Designing an antibody Fv against a Double Cache domain

The binder covers a surface built mostly from β-strands and loops, where aromatic and small residues lie beside charged side chains. It belongs to a Double Cache domain-containing protein from unclassified Desulfobulbaceae. All structures and binding effects here are computed rather than measured.

Target: MAGEWQRTDGGYLIKVNNVQRDGKATVKYFNPRPIHVAQATISRQEGLIKLFLKLQDKGYEGSTYTLYYYAEKDAMAGFYYQAAMDRTYQVIFIRKDKTD

Starting Fv: VH: DVQLQESGPSLVKPSQTLSLTCSVTGDSINSFFDSWIRKFPGNRLEYMGYVFLGGSSGYNPSLKSRISITRDTSKNQYYLDLNSVTTEDTATYYCANNNFKYWGQGTLVTVSA VL: DIVLTQSPATLSVTPGNSVSLSCRASQSVGNYFHWYQQKSHESPRLLIKYASTRASGIPSRFRGRGRGTRFRLSINSVETEDFGMYFCQQLEVEPSTFGGGTKLEIK

Predicted starting complex, target first:
């Protein structure tokens, strides 16, 4: 799951580093400017690797990503919850070097 | 390439459950969100809902009390169950996935006494 | 639910001429918006994704534009295989919704 991940519908970027045994990781998020990450947890759920991301900064309080890694496609997919608008988006992230 | 094919009954009686299968051929399930859409007489399309690879589902609120969408990844299939049908559920039912890139051919289901 | 209103309902055109189809959303959908073609006895075919990106295999004569509440699909130099129904879809707000369609027919 480590690497740089781009959301397929825009210039949103997640960088995942330093994945630890306890599920903690260094995660940065960009839209396209950096947005601070309040919480980042990598865990397993039903055989899939899961990334949970909670954002902070003005306009992002309470907003979250819940993403699952699908190894056969080398992609992450799941949901973005936009707290400010109370809206949930279906999202897919692919490795940045695999985008055209 | 990926191909989708709907299967199930073409005639269902009112008050029964409409059950359809979408079979995916080619690779394993190729999208993360697998959907059902129906087209009524008169060309009105309605998004019914989806099932996500992680097991969760999302449904059109107009159907929420009656609909279930599930999947069996080992069979490359996903399913639609629509309970307590009426004649207003007569429509052509489509499965679709991969951000609506791939659609089945559609199956007409008639609800009639 | 977001209502998508397509206009005109029917568009008659001689092959070789160009046309433009409209879809209007009842509230902003950003660019979370797709266009489809559906010919008789066929399933919908994705033409344009995210308002302006052609799906793979779609001829360059199909172009999408718009953002927010107003969207257009242009077909330059209509060919005989282009006749059929055209639908818009929004994916910004659940549940996703479709427009009522525009029938493109030979004049």
């Amino acid at each position: 799951m480590a690497g740089e991940w781009q959301r397929t519908d825009g210039g949103y970027l997640i960088k995942v580093n330093n994945v630890q045994r306890d599920g903690k990781a260094t995660v940065k998020y960009f839209n396209p400017r950096p947005i601070h990450v309040a919480q980042a947890t990598i865990s397993r759920q039903e055989g899939l690797i899961k990334l949970f991301l909670k954002l902070q900064d003005k306009g992002y309080e309470g907003s979250t990503y819940t993403l699952y890694y699908y190894a056969e496609k080398d992609a992450m997919a799941g949901f973005y919850y936009q707290a400010a608008m109370d809206r949930t988006y279906q999202v897919i992230f692919i490795r940045k070097d695999k985008t055209d | 390439d990926v191909q989708l094919q709907e299967s199930g009954p073409s005639l269902v009686k009112p008050s029964q459950t409409l059950s359809l299968t979408c079979s995916v051929t080619g690779d394993s399930i190729n999208s993360f969100f697998d959907s059902w859409i129906r087209k009524f007489p008169g060309n009105r399309l309605e998004y019914m809902g989806y099932v996500f690879l992680g097991g969760s589902s999302g449904y059109n609120p107009s159907l929420k009390s009656r609909i279930s969408i599930t999947r069996d990844t080992s069979k490359n299939q996903y399913y639609l169950d629509l309970n307590s049908v009426t004649t207003e559920d007569t429509a052509t039912y489509y499965c679709a996935n991969n951000n609506f890139k791939y659609w089945g051919q559609g199956t007409l289901v008639t609800v009639s006494a | 639910d977001i209502v998508l209103t397509q206009s005109p309902a029917t568009l008659s055109v001689t092959p070789g001429n160009s046309v433009s189809l409209s879809c209007r959303a009842s509230q902003s959908v950003g660019n979370y918006f797709h266009w489809y073609q559906q010919k008789s006895h066929e399933s919908p075919r994705l033409l344009i994704k995210y308002a302006s990106t052609r799906a793979s295999g779609i001829p360059s004569r199909f172009r999408g534009r718009g953002r927010g509440t107003r969207f257009r699909l242009s077909i330059n130099s209509v060919e005989t295989e282009d006749f059929g129904m055209y639908f818009c879809q929004q994916l910004e707000v659940e549940p996703s919704t479709f427009g009522g369609g525009t029938k493109l027919e030979i004049k």

H: and L: mark the binder's heavy and light chains, each numbered sequentially, and unprefixed residues are the target's. Each mutant is compared with the parent sequence, the best design so far.

The mutant combining H:N30E, H:F33I and H:F52Q shows a large loss in predicted affinity. In the parent, H:F33 lies against G78, F79 and Q90, and H:F52 against Y68, A77, G78 and F79. Removing both rings probably strips away close nonpolar contact, although the mutant cannot be placed reliably on the target.

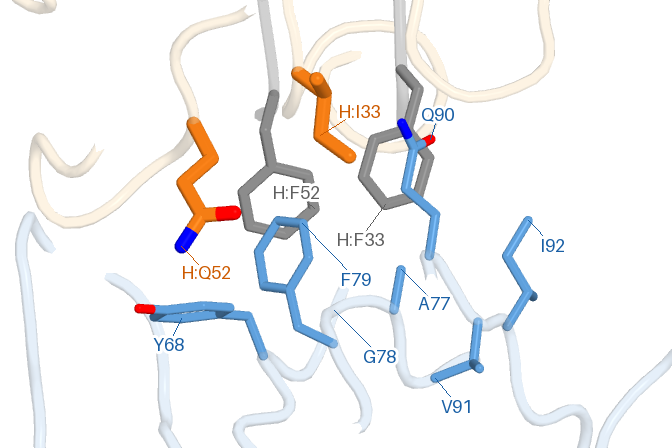
H:F33I and H:F52Q near G78 and F79, with old side chains gray, new ones orange and target residues blue. Throughout, dashed lines are the polar contacts of just the one model drawn; a bond that most other predictions lack is treated as absent in the text.

Introducing H:F33T, H:L53V and L:E94S makes the Fv bind much worse in the prediction, with no dependable binding geometry. Threonine lacks the broad face of H:F33, and valine is shorter than the H:L53 side chain that meets Y70.

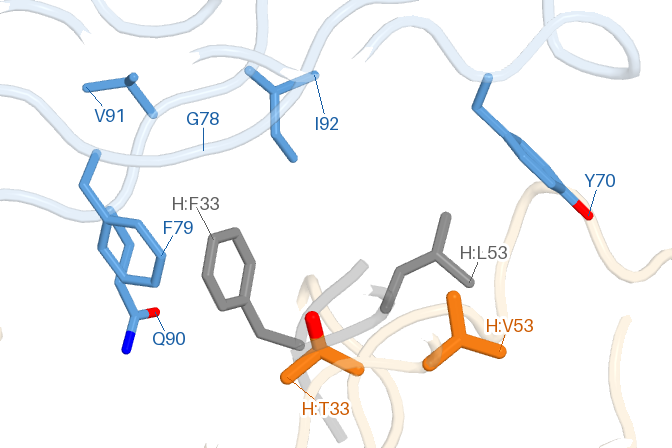
H:F33T and H:L53V near Y70 and F79, overlaid on the parent's pose.

Modelling suggests that H:S31I, H:F33Y, H:K101E and L:V93A together greatly hinder recognition. The mutant's placement is uncertain, but of these sites only H:F33 makes substantial contact in the parent. Tyrosine keeps the ring, so its added hydroxyl may fit poorly here.

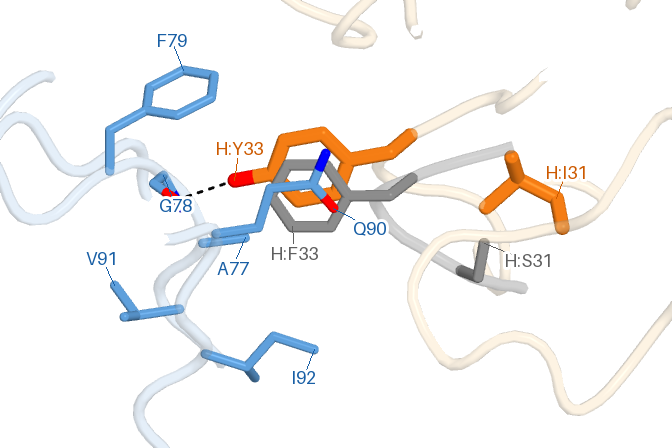
H:F33Y and H:S31I near G78, F79 and Q90.

Predicted binding strength for H:N30S, H:F32H, H:F33V and H:L53I seems far below the parent's, and no convincing complex emerges. H:F32, in CDR-H1, normally nestles among Y70, K73, A75, A77 and I92. Polar histidine may suit that largely nonpolar patch badly, though H:F33 is lost too.

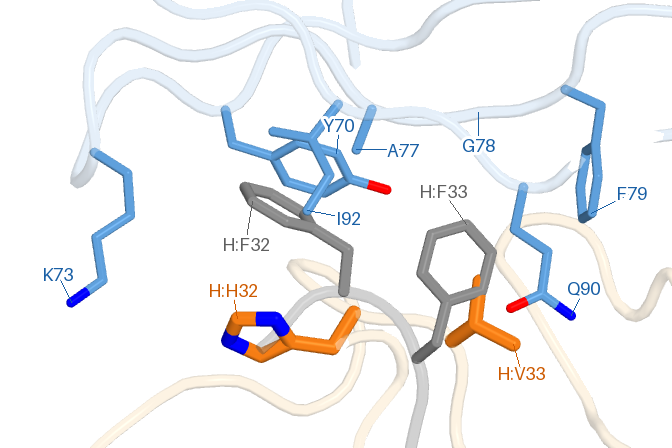
H:F32H and H:F33V near Y70, A77 and F79.

All told, the mutant with H:N30T, H:G54T and L:F33L is expected to bind about as well as the parent. H:T30 hydrogen-bonds to Y70 and H:T54 meets Y68, while H:L53 shifts from Y70 to L48. L:L33 stays off the target. The new contacts bring no net gain, and the parent is kept.

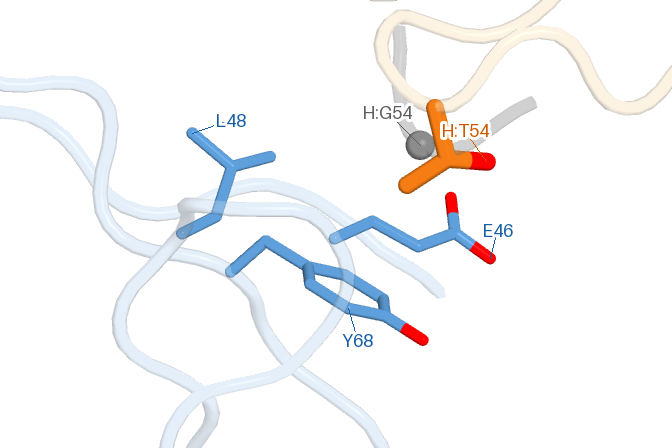
H:G54T near E46, L48 and Y68.

Once H:S28D and L:E92G are introduced, the Fv is predicted to be neither tighter nor weaker. Glycine gives up the CDR-L3 glutamate's salt bridge to R87 and hydrogen bond to Y89. A new hydrogen bond from the L:S28 backbone to R87 may compensate, while H:D28 only grazes K73.

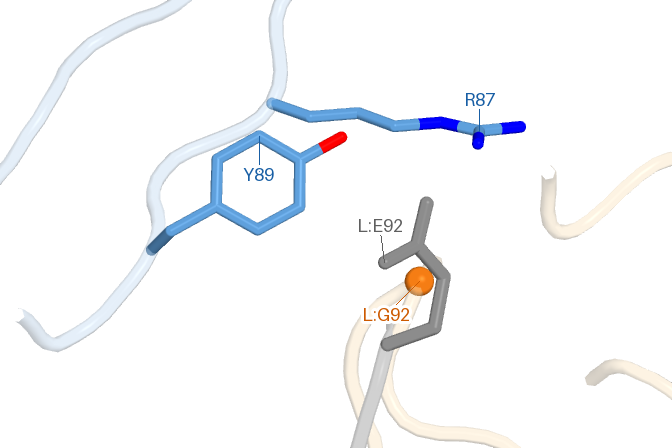
L:E92G near R87 and Y89.

With H:F33T, H:F52W and L:E94N, predicted affinity falls steeply and the binding geometry is unresolved. Tryptophan may be too bulky for the CDR-H2 site over A77 and G78, but the loss of H:F33 could equally account for the result.

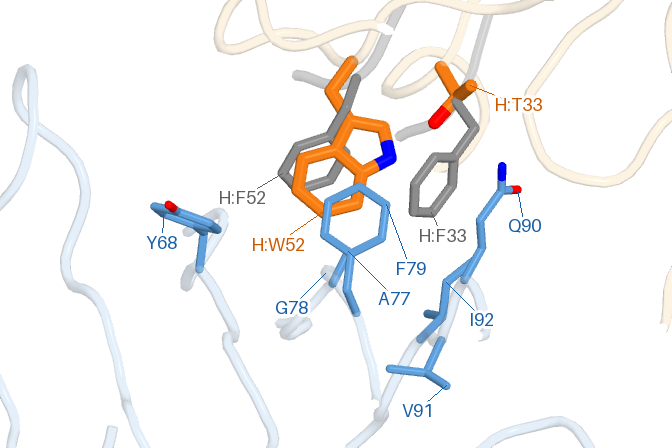
H:F52W and H:F33T near A77, G78 and F79, overlaid on the parent's pose.

H:S31I, H:F33Y and L:E92D make the modelled Fv bind much worse, again without a reliable placement. Since L:E92 can give way to glycine in a mutant that holds level, suspicion falls on the recurring pair H:S31I and H:F33Y.

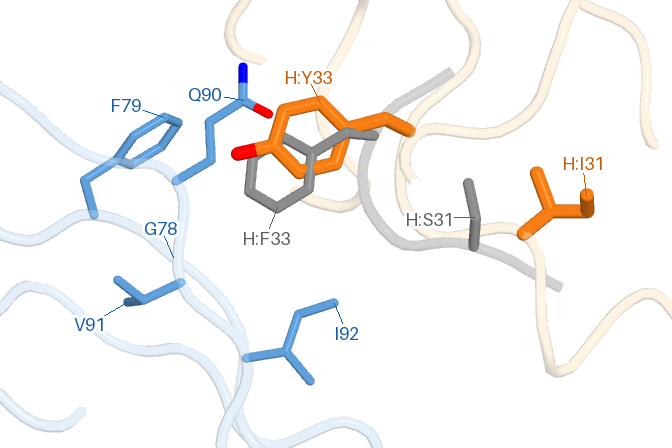
H:F33Y and H:S31I near F79 and Q90, overlaid on the parent's pose.

The calculations suggest that H:Y50K with H:F52Y severely hinders recognition, leaving the complex ill-defined. A flexible, charged chain replaces the ring lying against Q90, and a hydroxyl enters the site beside A77 and F79. Either could disturb the fit.

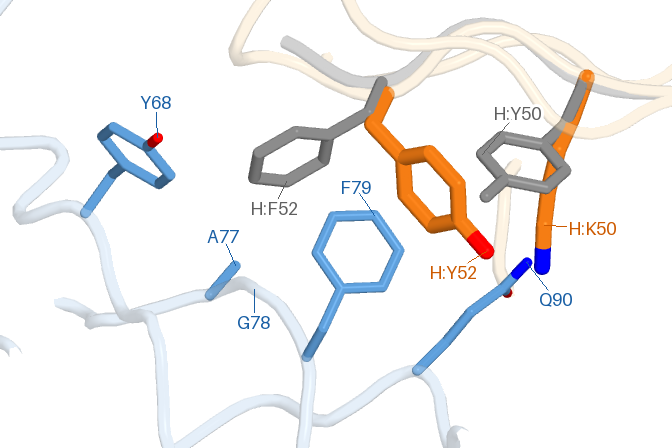
H:F52Y and H:Y50K near F79 and Q90, overlaid on the parent's pose.

Computed binding for H:S28H, H:Y50L and H:G54N appears far weaker than for the parent, and the mutant's position is doubtful. H:S28 makes no lasting contact and H:G54 only brushes E46, so losing the H:Y50 ring against Q90 is a plausible cause.

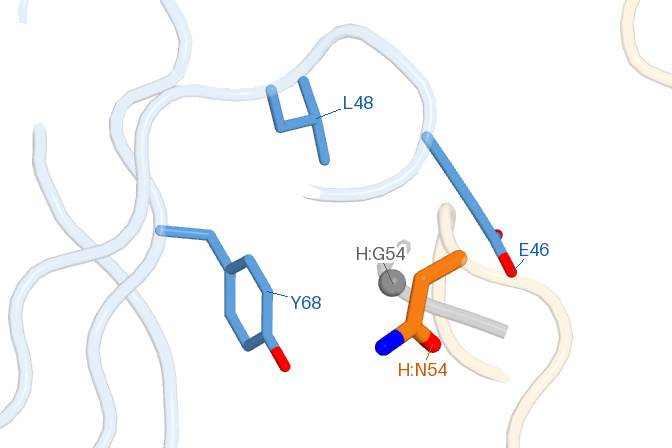
H:G54N near E46, L48 and Y68, overlaid on the parent's pose.

Overall, the mutant with H:N30T, H:G54T, L:N31H and L:E92D is predicted to bind more strongly, and it becomes the parent sequence. The threonines again engage Y70 and Y68. L:H31 lightly touches D9 and Y12, and the shorter L:D92 rests against R87 and keeps the hydrogen bond to Y89, though L:Y32 loses its bond to D9. The threonines gave no gain alongside L:F33L, so the light-chain differences probably matter.

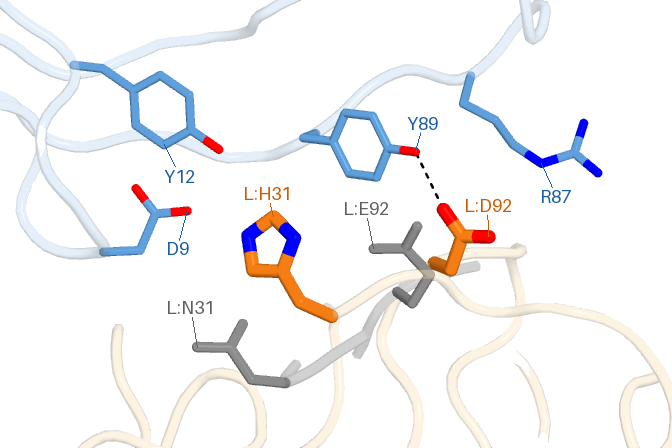
L:E92D and L:N31H near D9, Y12, R87 and Y89.

When H:Y50Q and L:Y32I are introduced, the Fv becomes a far weaker binder in the model, with no settled orientation. In the parent, H:Y50 now lies against F79, while L:Y32 hydrogen-bonds to R7 and leans on Y89. Both rings are lost, and isoleucine's side chain cannot form that bond.

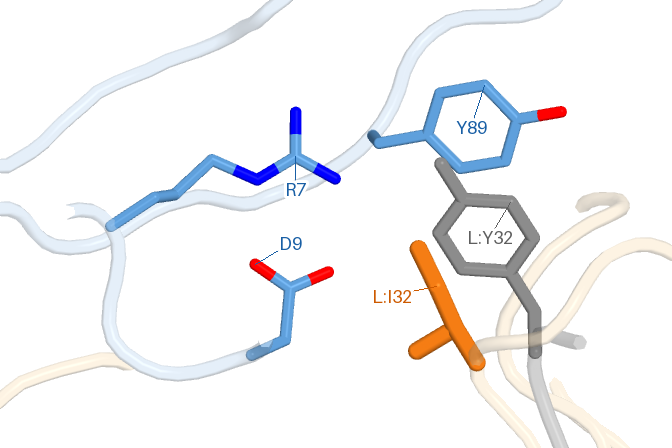
L:Y32I near R7, D9 and Y89, overlaid on the parent's pose.

The pair L:H31K and L:Y32D gives a loss in predicted affinity. In CDR-L1, aspartate abandons the tyrosine's contacts with R7 and Y89 and sits close to D9, where like charges probably repel. The lysine finds no steady partner, and L:D92 loses its hydrogen bond to Y89.

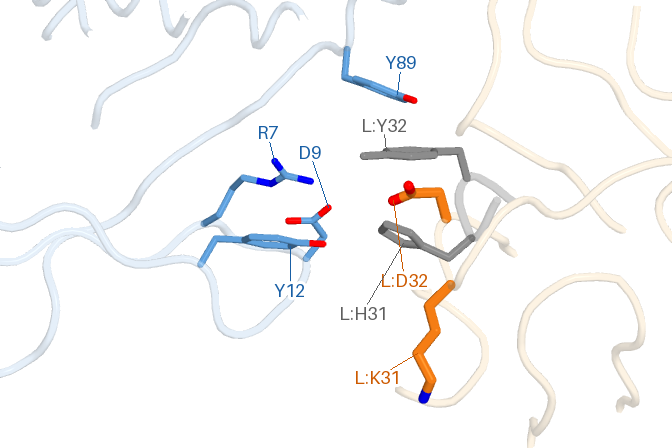
L:Y32D and L:H31K near R7, D9 and Y89.

H:S28H and H:Y50N are expected to make the Fv bind much worse, and its placement is unclear. The mutations remove a serine that hydrogen-bonds to K73 and the ring against F79. Every replacement of H:Y50 so far lacks a ring and accompanies a large predicted loss, although none occurs alone.

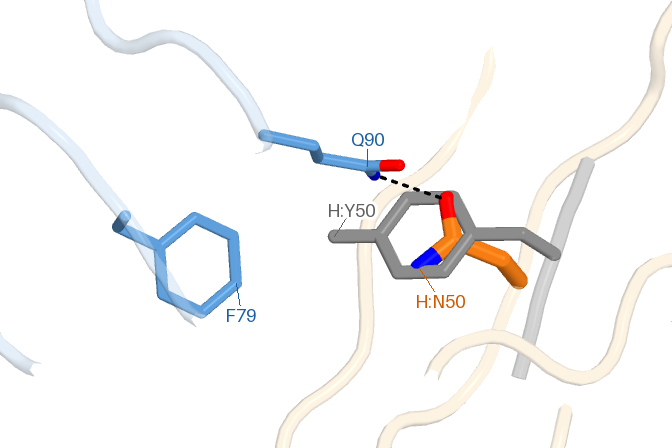
H:Y50N near F79 and Q90.

Our model suggests that H:T30P, H:F32L, H:F52I and H:N99Y greatly impair recognition, and it offers no trustworthy complex. Proline lacks the hydroxyl with which threonine can bond to Y70. Leucine and isoleucine remain hydrophobic but may not reproduce the flat fit of the phenylalanines around A77.

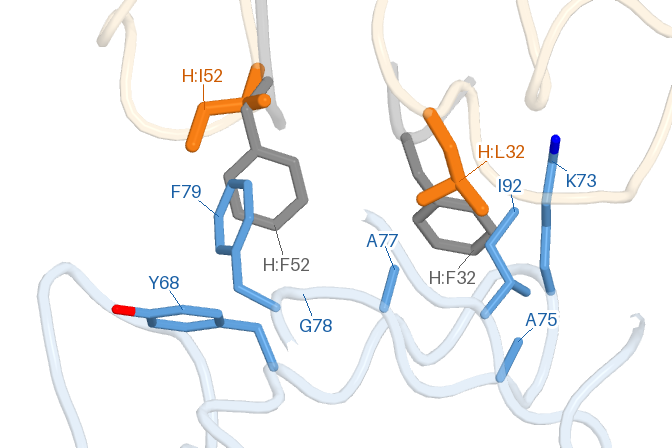
H:F32L and H:F52I near A77, F79 and I92, overlaid on the parent's pose.

Predicted binding strength for H:N99M with L:V93A seems higher than for the parent, and both mutations are carried forward. In CDR-H3, methionine reaches I92, where asparagine made no lasting contact, while alanine eases away from R87. The added hydrophobic contact is a plausible source of the gain, though it is not isolated.

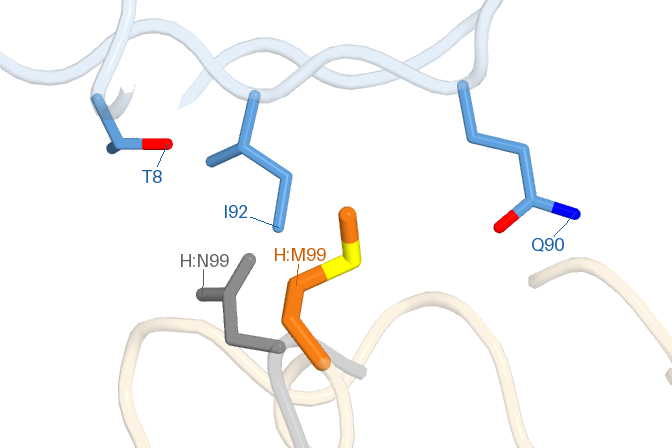
H:N99M near T8, Q90 and I92.

Taken together, H:S28A, L:Y50F and L:D92Q are predicted to weaken binding. Glutamine keeps the hydrogen bond to Y89 but loses the salt bridge that L:D92 makes with R87 in this parent. The backbone bond from H:S28 to K73 also goes, while L:F50 still meets D9. Because the earlier L:E92G mutant holds level without a salt bridge, charge alone is an uncertain explanation.

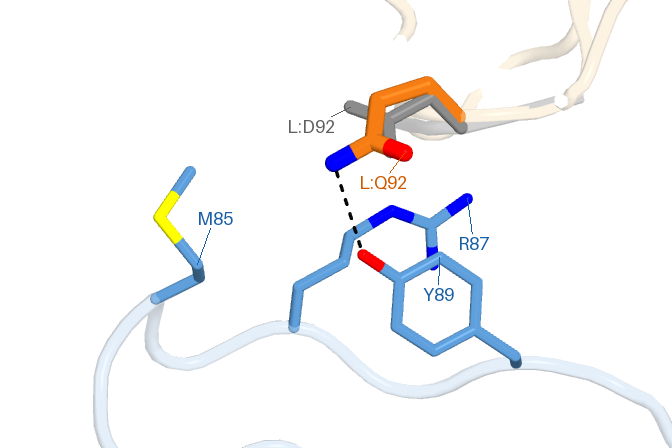
L:D92Q near M85, R87 and Y89.

Once H:D34W, H:F100G and L:P95R are introduced, the Fv becomes a much tighter binder by prediction, and this mutant becomes the parent. None of these positions steadily contacts the target before or after, so the effect may come through loop shape or chain pairing. H:S31 gains contact with Y70 and K73, and H:T54 takes over L48 from H:L53, while L:D92 loses its bonds to R87 and Y89. These shifts do not clearly explain so large a gain.

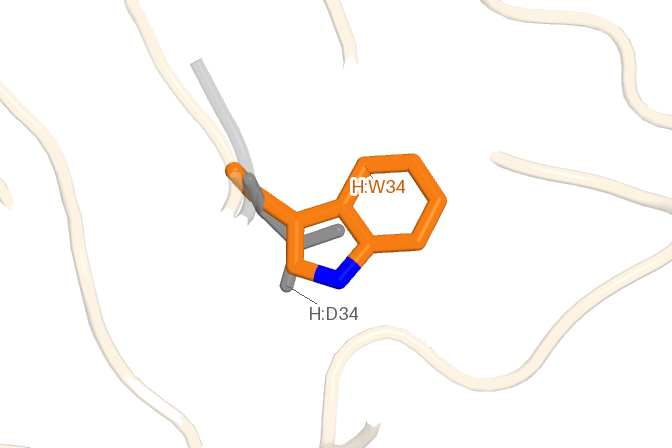
H:D34W, with no target residue close enough to be drawn.

This sequence is the best overall, with a confidently modelled interface and far better predicted binding than the start. It carries H:N30T, H:D34W, H:G54T, H:N99M, H:F100G, L:N31H, L:E92D, L:V93A and L:P95R.

Final Fv: VH: DVQLQESGPSLVKPSQTLSLTCSVTGDSITSFFWSWIRKFPGNRLEYMGYVFLTGSSGYNPSLKSRISITRDTSKNQYYLDLNSVTTEDTATYYCANNMGKYWGQGTLVTVSA VL: DIVLTQSPATLSVTPGNSVSLSCRASQSVGHYFHWYQQKSHESPRLLIKYASTRASGIPSRFRGRGRGTRFRLSINSVETEDFGMYFCQQLDAERSTFGGGTKLEIK

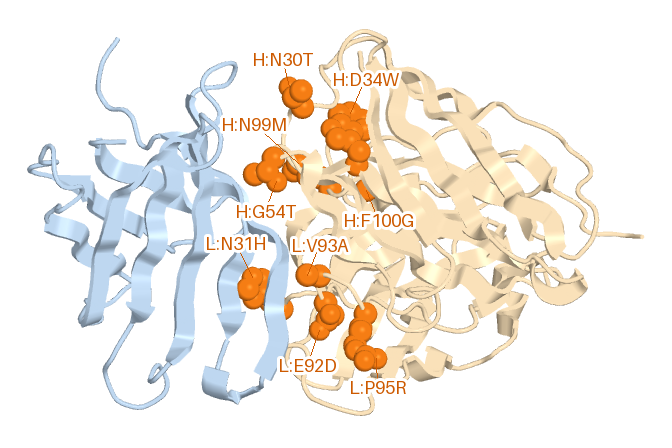
The final complex, with the target pale blue, the binder pale orange and side chains that differ from the start as orange spheres.

The predictions favor an aromatic core over the target's central patch: phenylalanine at H:32 between Y70 and I92, phenylalanines at H:33 and H:52 over G78 and F79, and tyrosine at H:50 beside F79. Every mutant altering these residues fares far worse, even with another aromatic, though always alongside other mutations.

Around this core, the favored design has small threonines at H:30 and H:54 against Y70 and Y68, and the acidic H:D27 paired with K73. On the light chain, it keeps L:Y32 to reach R7 and Y89, places L:H31 by D9 and Y12, and bonds the L:A93 backbone to T88. A salt bridge to R87 appears dispensable, and positions just behind the interface are worth varying. The predictions argue against replacing the core rings or putting a negative charge next to D9.